# Changing a nanobody against a DUF4873 domain protein

The target is a DUF4873 domain-containing protein from an Acidimicrobiia bacterium.

Target sequence: MSYQGYVRVIGEGGNILDVVEASLGAIDHPGHRWGGTMIVWSGGALDGKTMMVDLEVPGSFRAPALILPGPVSGKQRQVSVLGSGDSPFGS

Starting nanobody, numbered sequentially along the chain: QVQLVESGGGLVQAGDSLTLSCAASGRTSGVGTMGWFRQHPGKEREFVASITTSGGETYYADSVKGRFTISRDDVKNMVYLQMNSLKPEDTAVYYCAAWQPLSPSNPGNLKFYWGQGTQVTVSS

Structure prediction before any mutation:
Amino acid sequence: MSYQGYVRVIGEGGNILDVVEASLGAIDHPGHRWGGTMIVWSGGALDGKTMMVDLEVPGSFRAPALILPGPVSGKQRQVSVLGSGDSPFGS
Amino acid sequence: QVQLVESGGGLVQAGDSLTLSCAASGRTSGVGTMGWFRQHPGKEREFVASITTSGGETYYADSVKGRFTISRDDVKNMVYLQMNSLKPEDTAVYYCAAWQPLSPSNPGNLKFYWGQGTQVTVSS
């Protein structure tokens, strides 16, 4: 059960912060059953941010997730996603 | 793999400082981020602080900003968490963690490595 594609990243107040390419699936974390990575542009709205967001996978419900900045490669940053609750993909 | 061993936990009083250490060994070259999570009794592990392995960028949960500092010693393969102005609410098991995508072909499957945990107890 996994998802690769674009997601809408929704901030506090319901505003779309960005639309980014994500790779989501099951993760090996005792408190988060799903998560994965997003690739964001350096200098974009999500660059360097540690925050709770909602992720919207197309055709599914918005699911809460913690995002954690990862390493930069070129003009992009890898961002880790620790999802909460039910996964918004795969069924 | 990656093995992580924490040390430095203990019983302290509110307002005290404490430094946690995490020794990393094994195949650490692919790890993108290291950090600390903590687990209060009956709760899920919550993020505390992280540091990237490239660039040394640091990030903190709001509840610890200004009180906790994460740092690395790349030569010794050590990560430290300096905890100042400790509060009873900081009482938890603290886990060192390291994580990366499992592989380039499966980047949606994050691989986490965990230490055994070290107890920090802050009495009032």

All structures and binding outcomes here were computed, not measured in a lab.

## 1. G55D + P101L

The model rated this variant about as likely to bind as the start, so it was not kept. In CDR2, Asp55 reached the target's Val72 and formed a salt bridge with its Arg77, but the binder's Glu57 lost its own bridge to that arginine. In CDR3, position 101 swapped target Gln78 for Thr37. Trading contacts may explain the tie.

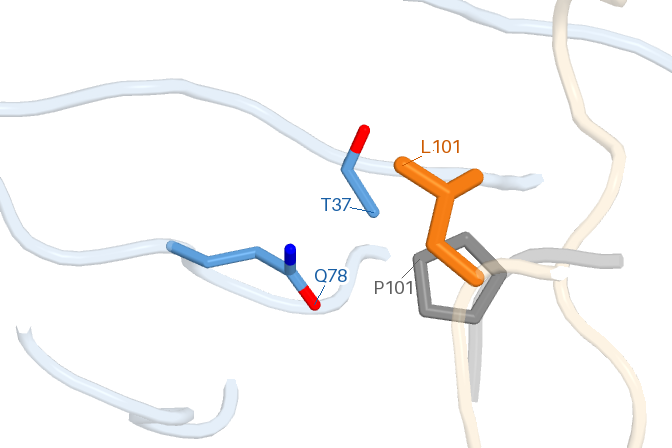
P101L near Thr37 and Gln78, with the old side chain gray, the new one orange and target residues blue. Here and below, any dashes link polar atoms that lie close in one sampled model; the text follows the consensus of the predictions, so the two can differ.

## 2. T33A

This CDR1 change made binding far less likely, by the model. Thr33 had only grazed the target's Pro69, Gly70 and Pro71, yet with alanine the complex could not be placed reliably. Such light contact does not readily explain the drop.

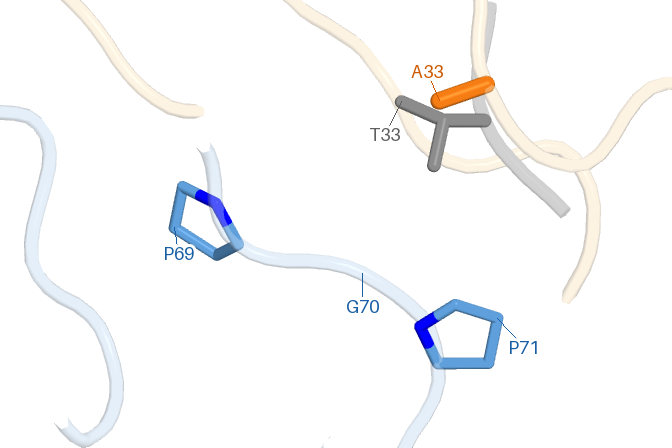
T33A beside target Pro69, Gly70 and Pro71.

## 3. Y59D + P107F

Predicted binding became much less likely, and no dependable pose emerged. Tyr59 in CDR2 had covered the target's Gly48 and Pro69 and hydrogen-bonded to its Arg77. Pro107 in CDR3 had rested on target Ser23, with a backbone hydrogen bond to Thr37. Losing either the aromatic ring or the proline's rigidity could have been responsible.

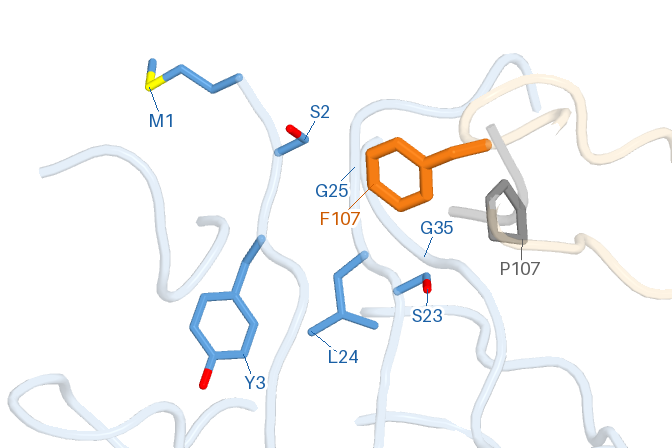
P107F near target Ser23, Leu24 and Gly25.

## 4. S54N + Y59F

This CDR2 pair was more likely to bind, by the model, and became the best design so far. Asn54 brushed the target's Val72, where serine had made no lasting contact. Phe59 stayed on target Gly48 and Pro69 but lacked the hydroxyl that had bonded to Arg77. That bond appeared dispensable, though the contacts do not explain the gain.

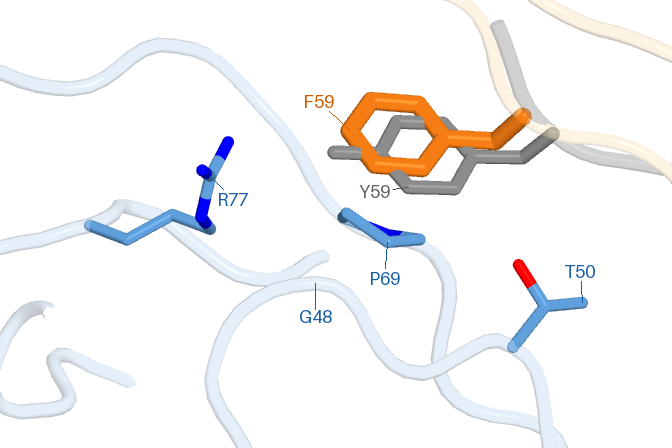
Y59F with target Gly48, Pro69 and Arg77.

## 5. G32D + F59W

The model judged this variant far less likely to bind. Asp32 in CDR1 pressed against the target's Pro71, which glycine had only skimmed, and hydrogen-bonded to Gln78. Trp59 added target Arg77 to the old ring's contacts. The added contacts leave the loss unexplained, although a buried charge or an oversized ring could have carried a cost.

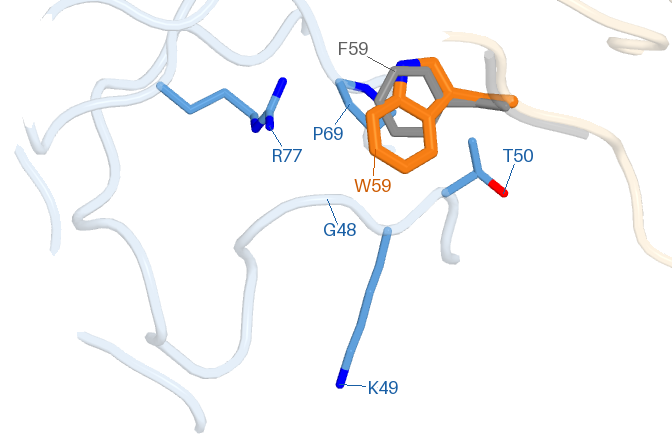
F59W with target Gly48, Pro69 and Arg77.

## 6. E57R + K111R

Binding was far less likely in the prediction, which gave no trustworthy pose. Glu57 in CDR2 had formed a salt bridge with the target's Arg77, and Lys111 in CDR3 with its Asp28. K111R preserved the charge while E57R reversed it, so repulsion from Arg77 is the likelier, though unproven, cause.

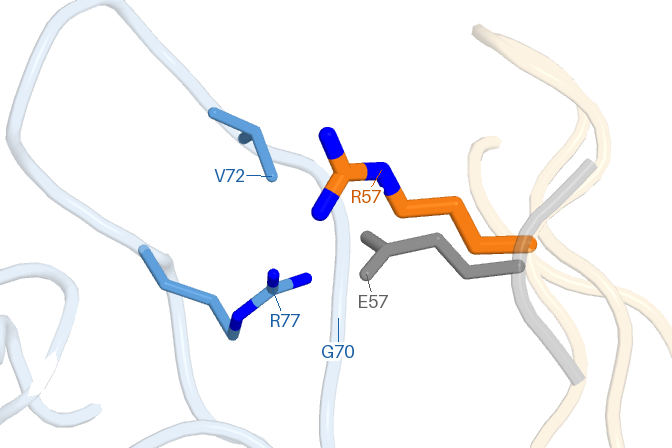
E57R near target Val72 and Arg77.

## 7. F59L + P107R

These changes left the nanobody much less likely to bind, by the model, with its placement uncertain. Leucine removed the flat ring lying on the target's Gly48 and Pro69, and arginine replaced the compact proline by its Ser23. As in variant 3, both positions changed together, so their effects could not be separated.

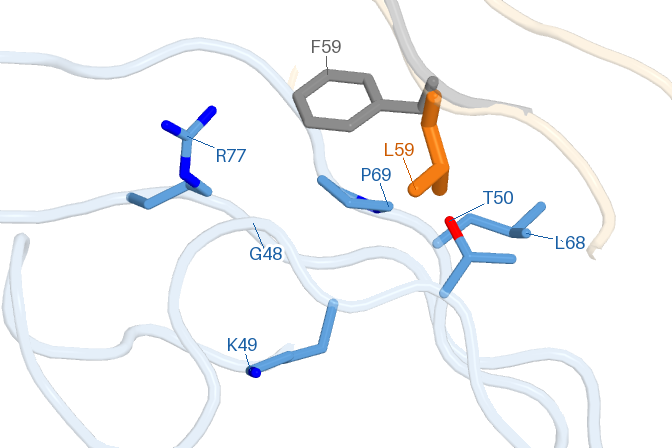
F59L laid onto the earlier design's pose, near target Gly48, Leu68 and Pro69.

## 8. W99Q

On its own, this CDR3 change made predicted binding far less likely, and no convincing complex formed. Trp99 had leaned on the target's Leu68 and hydrogen-bonded to its Ser80. Glutamine can also donate hydrogen bonds, so the large hydrophobic ring was probably what was missed.

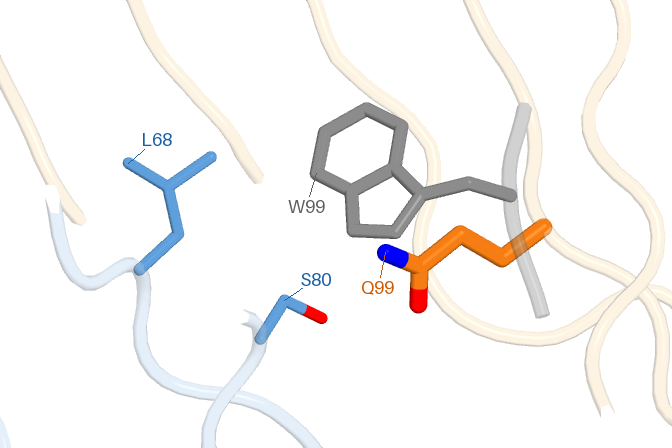
W99Q laid onto the earlier design's pose, beside target Leu68 and Ser80.

## 9. F59V + L110Y

The variant was far less likely to bind, by the model, and had no reliable pose. Leu110 in CDR3 had nestled against the target's Ile27, Gly36 and Ser80, where tyrosine may have been too bulky. Valine at 59 may equally have been too short to cover target Gly48 and Pro69.

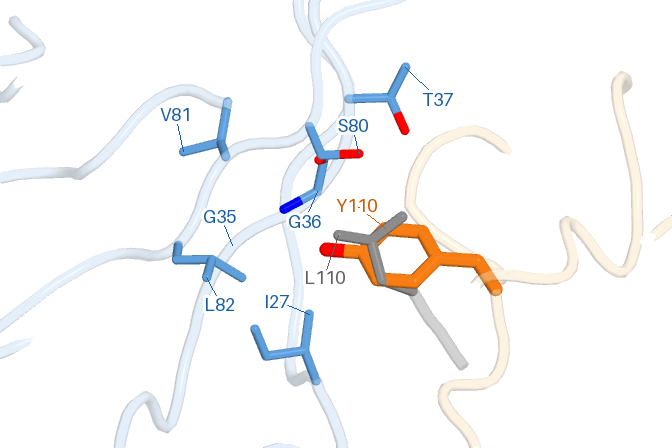
L110Y laid onto the earlier design's pose, among target Ile27, Gly36 and Ser80.

## 10. T28I + F59Y

The predicted likelihood of binding hardly moved, and the pair was not kept. Position 28 in CDR1 made no lasting target contact with either side chain. Tyr59 restored the hydrogen bond to the target's Arg77 without evident benefit. Either ring seemed to serve, which hints that S54N contributed in variant 4.

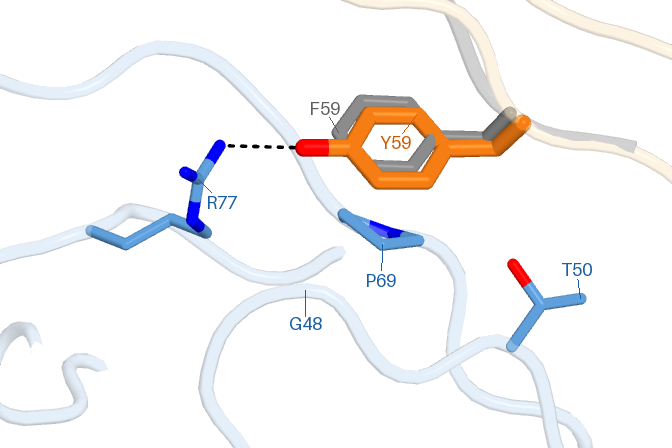
F59Y with target Gly48, Pro69 and Arg77.

## 11. T33W

With this change the nanobody was more likely to bind, by the model, making it the best design so far. Threonine had just grazed the target's Pro69 to Pro71. Tryptophan lay across that stretch and the neighboring strand at Gln78, Val79 and Ser80, hydrogen-bonding to Ser80 and the backbone of Leu68 and Pro69. The binder's Pro101 lost contact with target Gln78. Alanine, threonine and tryptophan ranked in order of size, suggesting a space that rewarded filling.

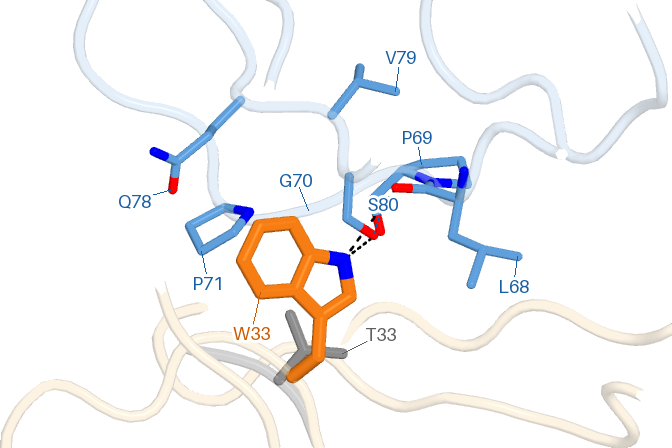
T33W against target Leu68 to Pro71 and Gln78 to Ser80.

## 12. G108L + N109F

The model found this CDR3 pair more likely to bind, and it was carried forward as the best design so far. Leu108 gave up glycine's backbone hydrogen bond with the target's Gly25 but packed along Ala26, Ile27 and Asp28. Asn109 had hydrogen-bonded to the backbone of target Ala26; Phe109 bonded there through its own backbone and spread over Ser2, Ser23, Leu24 and Gly25.

The binder's Pro107 lost its contacts and Trp33 its bond to target Ser80, while Pro101 and Pro104 settled onto target Thr37 and Gln4, respectively. Broader packing plausibly outweighed the lost bonds, but neither change can be credited alone.

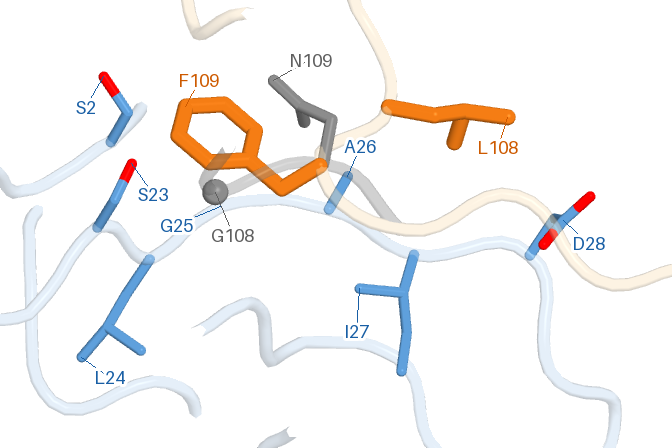
N109F and G108L along target Ser2 and Ser23 to Asp28.

## 13. F109Y

Binding was about equally likely, by the model, so Phe109 stayed. Tyrosine preserved the ring's contacts and added a hydrogen bond to the target's Ser2. That bond may have done little more than replace one to water.

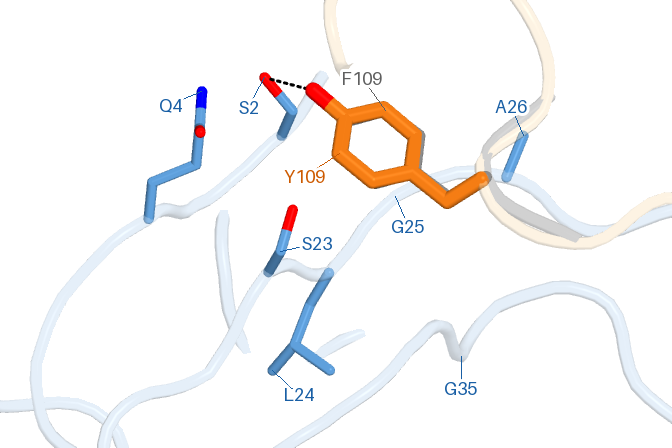
F109Y near target Ser2 and Ser23 to Ala26.

## 14. F59V + F112G

The model considered this variant far less likely to bind and could not settle on a pose. Phe112 in CDR3 had sat against the target's His29 and Leu82, with a backbone hydrogen bond to Asp28. Glycine removed that ring, while valine removed the one over target Gly48 and Pro69. Either loss might have sufficed.

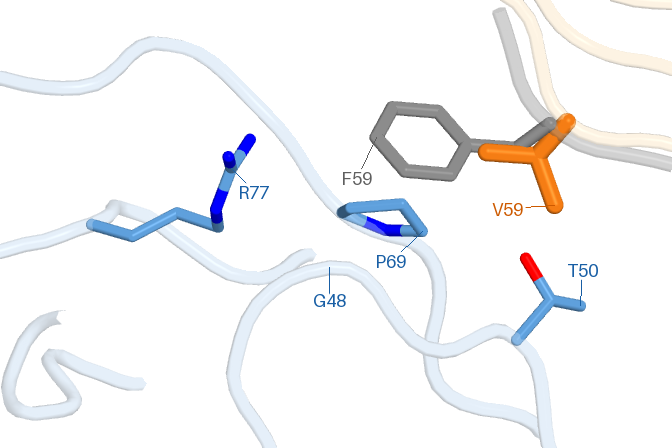
F59V near target Gly48, Thr50 and Pro69.

## 15. F59N + F109H

This pair was less likely to bind, by the model, though it still had a pose. Asn59 kept contact with the target's Pro69, lost Gly48 and hydrogen-bonded to Thr50. His109 traded packing on target Ser2 for a hydrogen bond to Gln4. The new polar bonds apparently did not make up for the reduced hydrophobic surface.

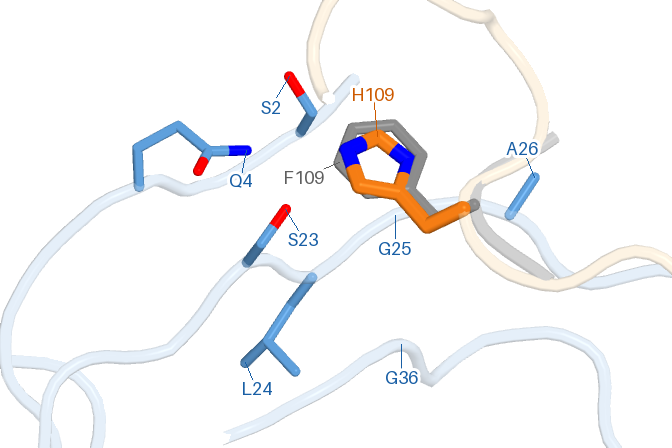
F109H near target Gln4 and Ser23 to Ala26.

## 16. F59G + L110A

Predicted binding was much less likely, and the nanobody shifted on the target. Gly59 left target Gly48 and Pro69 and only skimmed Thr50. Ala110 lost target Ile27 and Ser80, making faint contact with Gly36 and Thr37. The binder's Trp33 also lost its backbone hydrogen bonds to the target, suggesting that the trimmed side chains, singly or together, had held the pose in place.

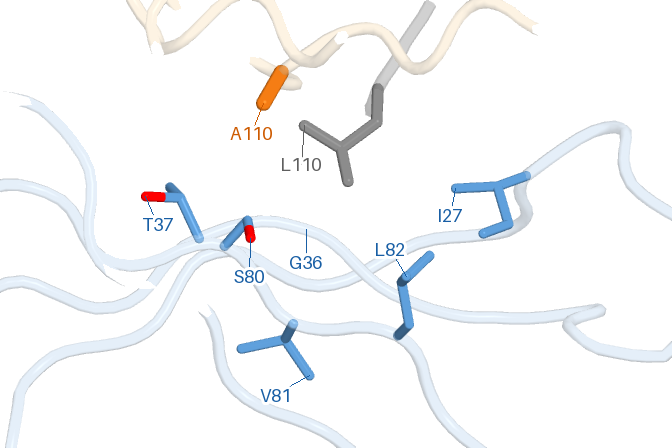
L110A among target Ile27, Gly36, Thr37 and Ser80.

## 17. G32S

By the model, this variant was neither more nor less likely to bind, and Gly32 was retained. Serine sat more firmly on the target's Pro71, but the binder's Trp33 lost its hydrogen bond to the backbone of target Leu68, and Pro101 lost target Thr37. These effects may have canceled out.

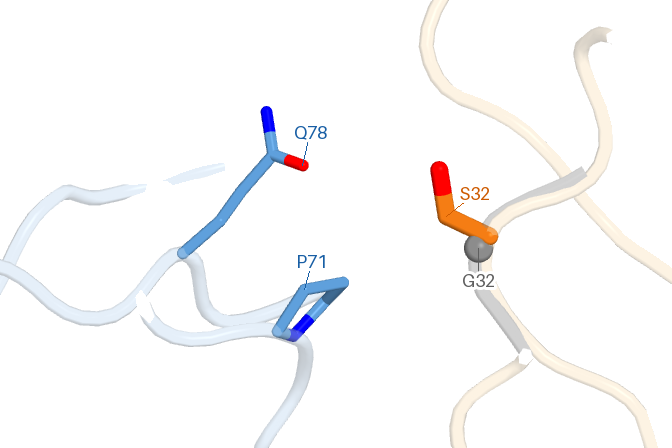
G32S near target Pro71 and Gln78.

## 18. F109I

The modeled likelihood of binding was essentially unchanged, so this change was not kept. Isoleucine lost the target's Ser2 but still covered Ser23 to Gly25 and kept the backbone bond with Ala26. Hydrophobic coverage here seemed to suffice without an aromatic ring.

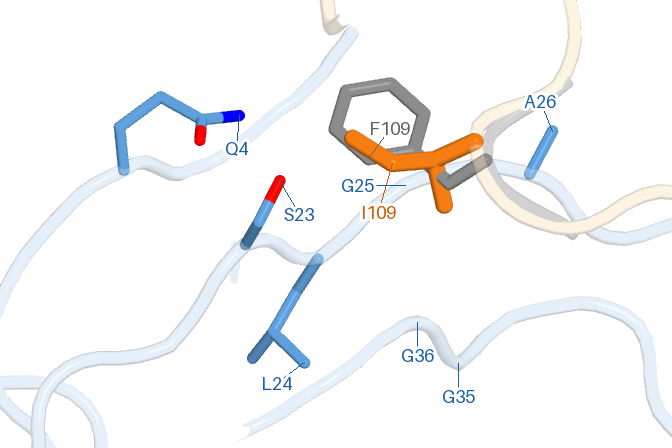
F109I beside target Ser23, Leu24, Gly25 and Ala26.

## What the predictions favor

The best design overall was variant 12, carrying T33W + S54N + Y59F + G108L + N109F. It was far more likely to bind than the start, by the model, and its interface was predicted with confidence.

Final sequence: QVQLVESGGGLVQAGDSLTLSCAASGRTSGVGWMGWFRQHPGKEREFVASITTNGGETFYADSVKGRFTISRDDVKNMVYLQMNSLKPEDTAVYYCAAWQPLSPSNPLFLKFYWGQGTQVTVSS

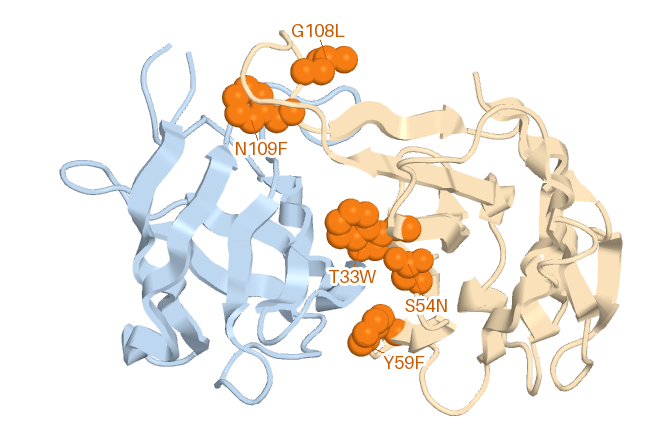
The final complex, with the target pale blue, the binder pale orange and side chains that differ from the start as orange spheres.

The predictions favor large hydrophobic side chains over the target's strands at Leu68 to Pro71 and Gln78 to Ser80. The binder's Trp33 and Trp99 have the clearest support, since each was tested alone. At binder position 59, Phe or Tyr suits target Gly48 and Pro69. Every other residue tried there fared worse, though always alongside another change.

Along target Ser23 to His29, the favored CDR3 has Leu108, then Phe, Tyr or Ile at 109, with Leu110 and Phe112 retained. The binder's Glu57 and Lys111 complement target Arg77 and Asp28. In the framework, Phe37 meets target Leu82, Phe47 meets Thr50 and Leu68, and Arg45 and Trp114 meet Pro30, but these were never varied.

The predictions argue against shrinking binder positions 33 or 99. More tentatively, they disfavor resizing Leu110, removing the Phe112 ring, replacing Pro107, putting Asp at 32 or facing target Arg77 with a positive charge. Extra hydrogen bonds did not by themselves make predicted binding more likely, so well-fitted packing looks the better priority.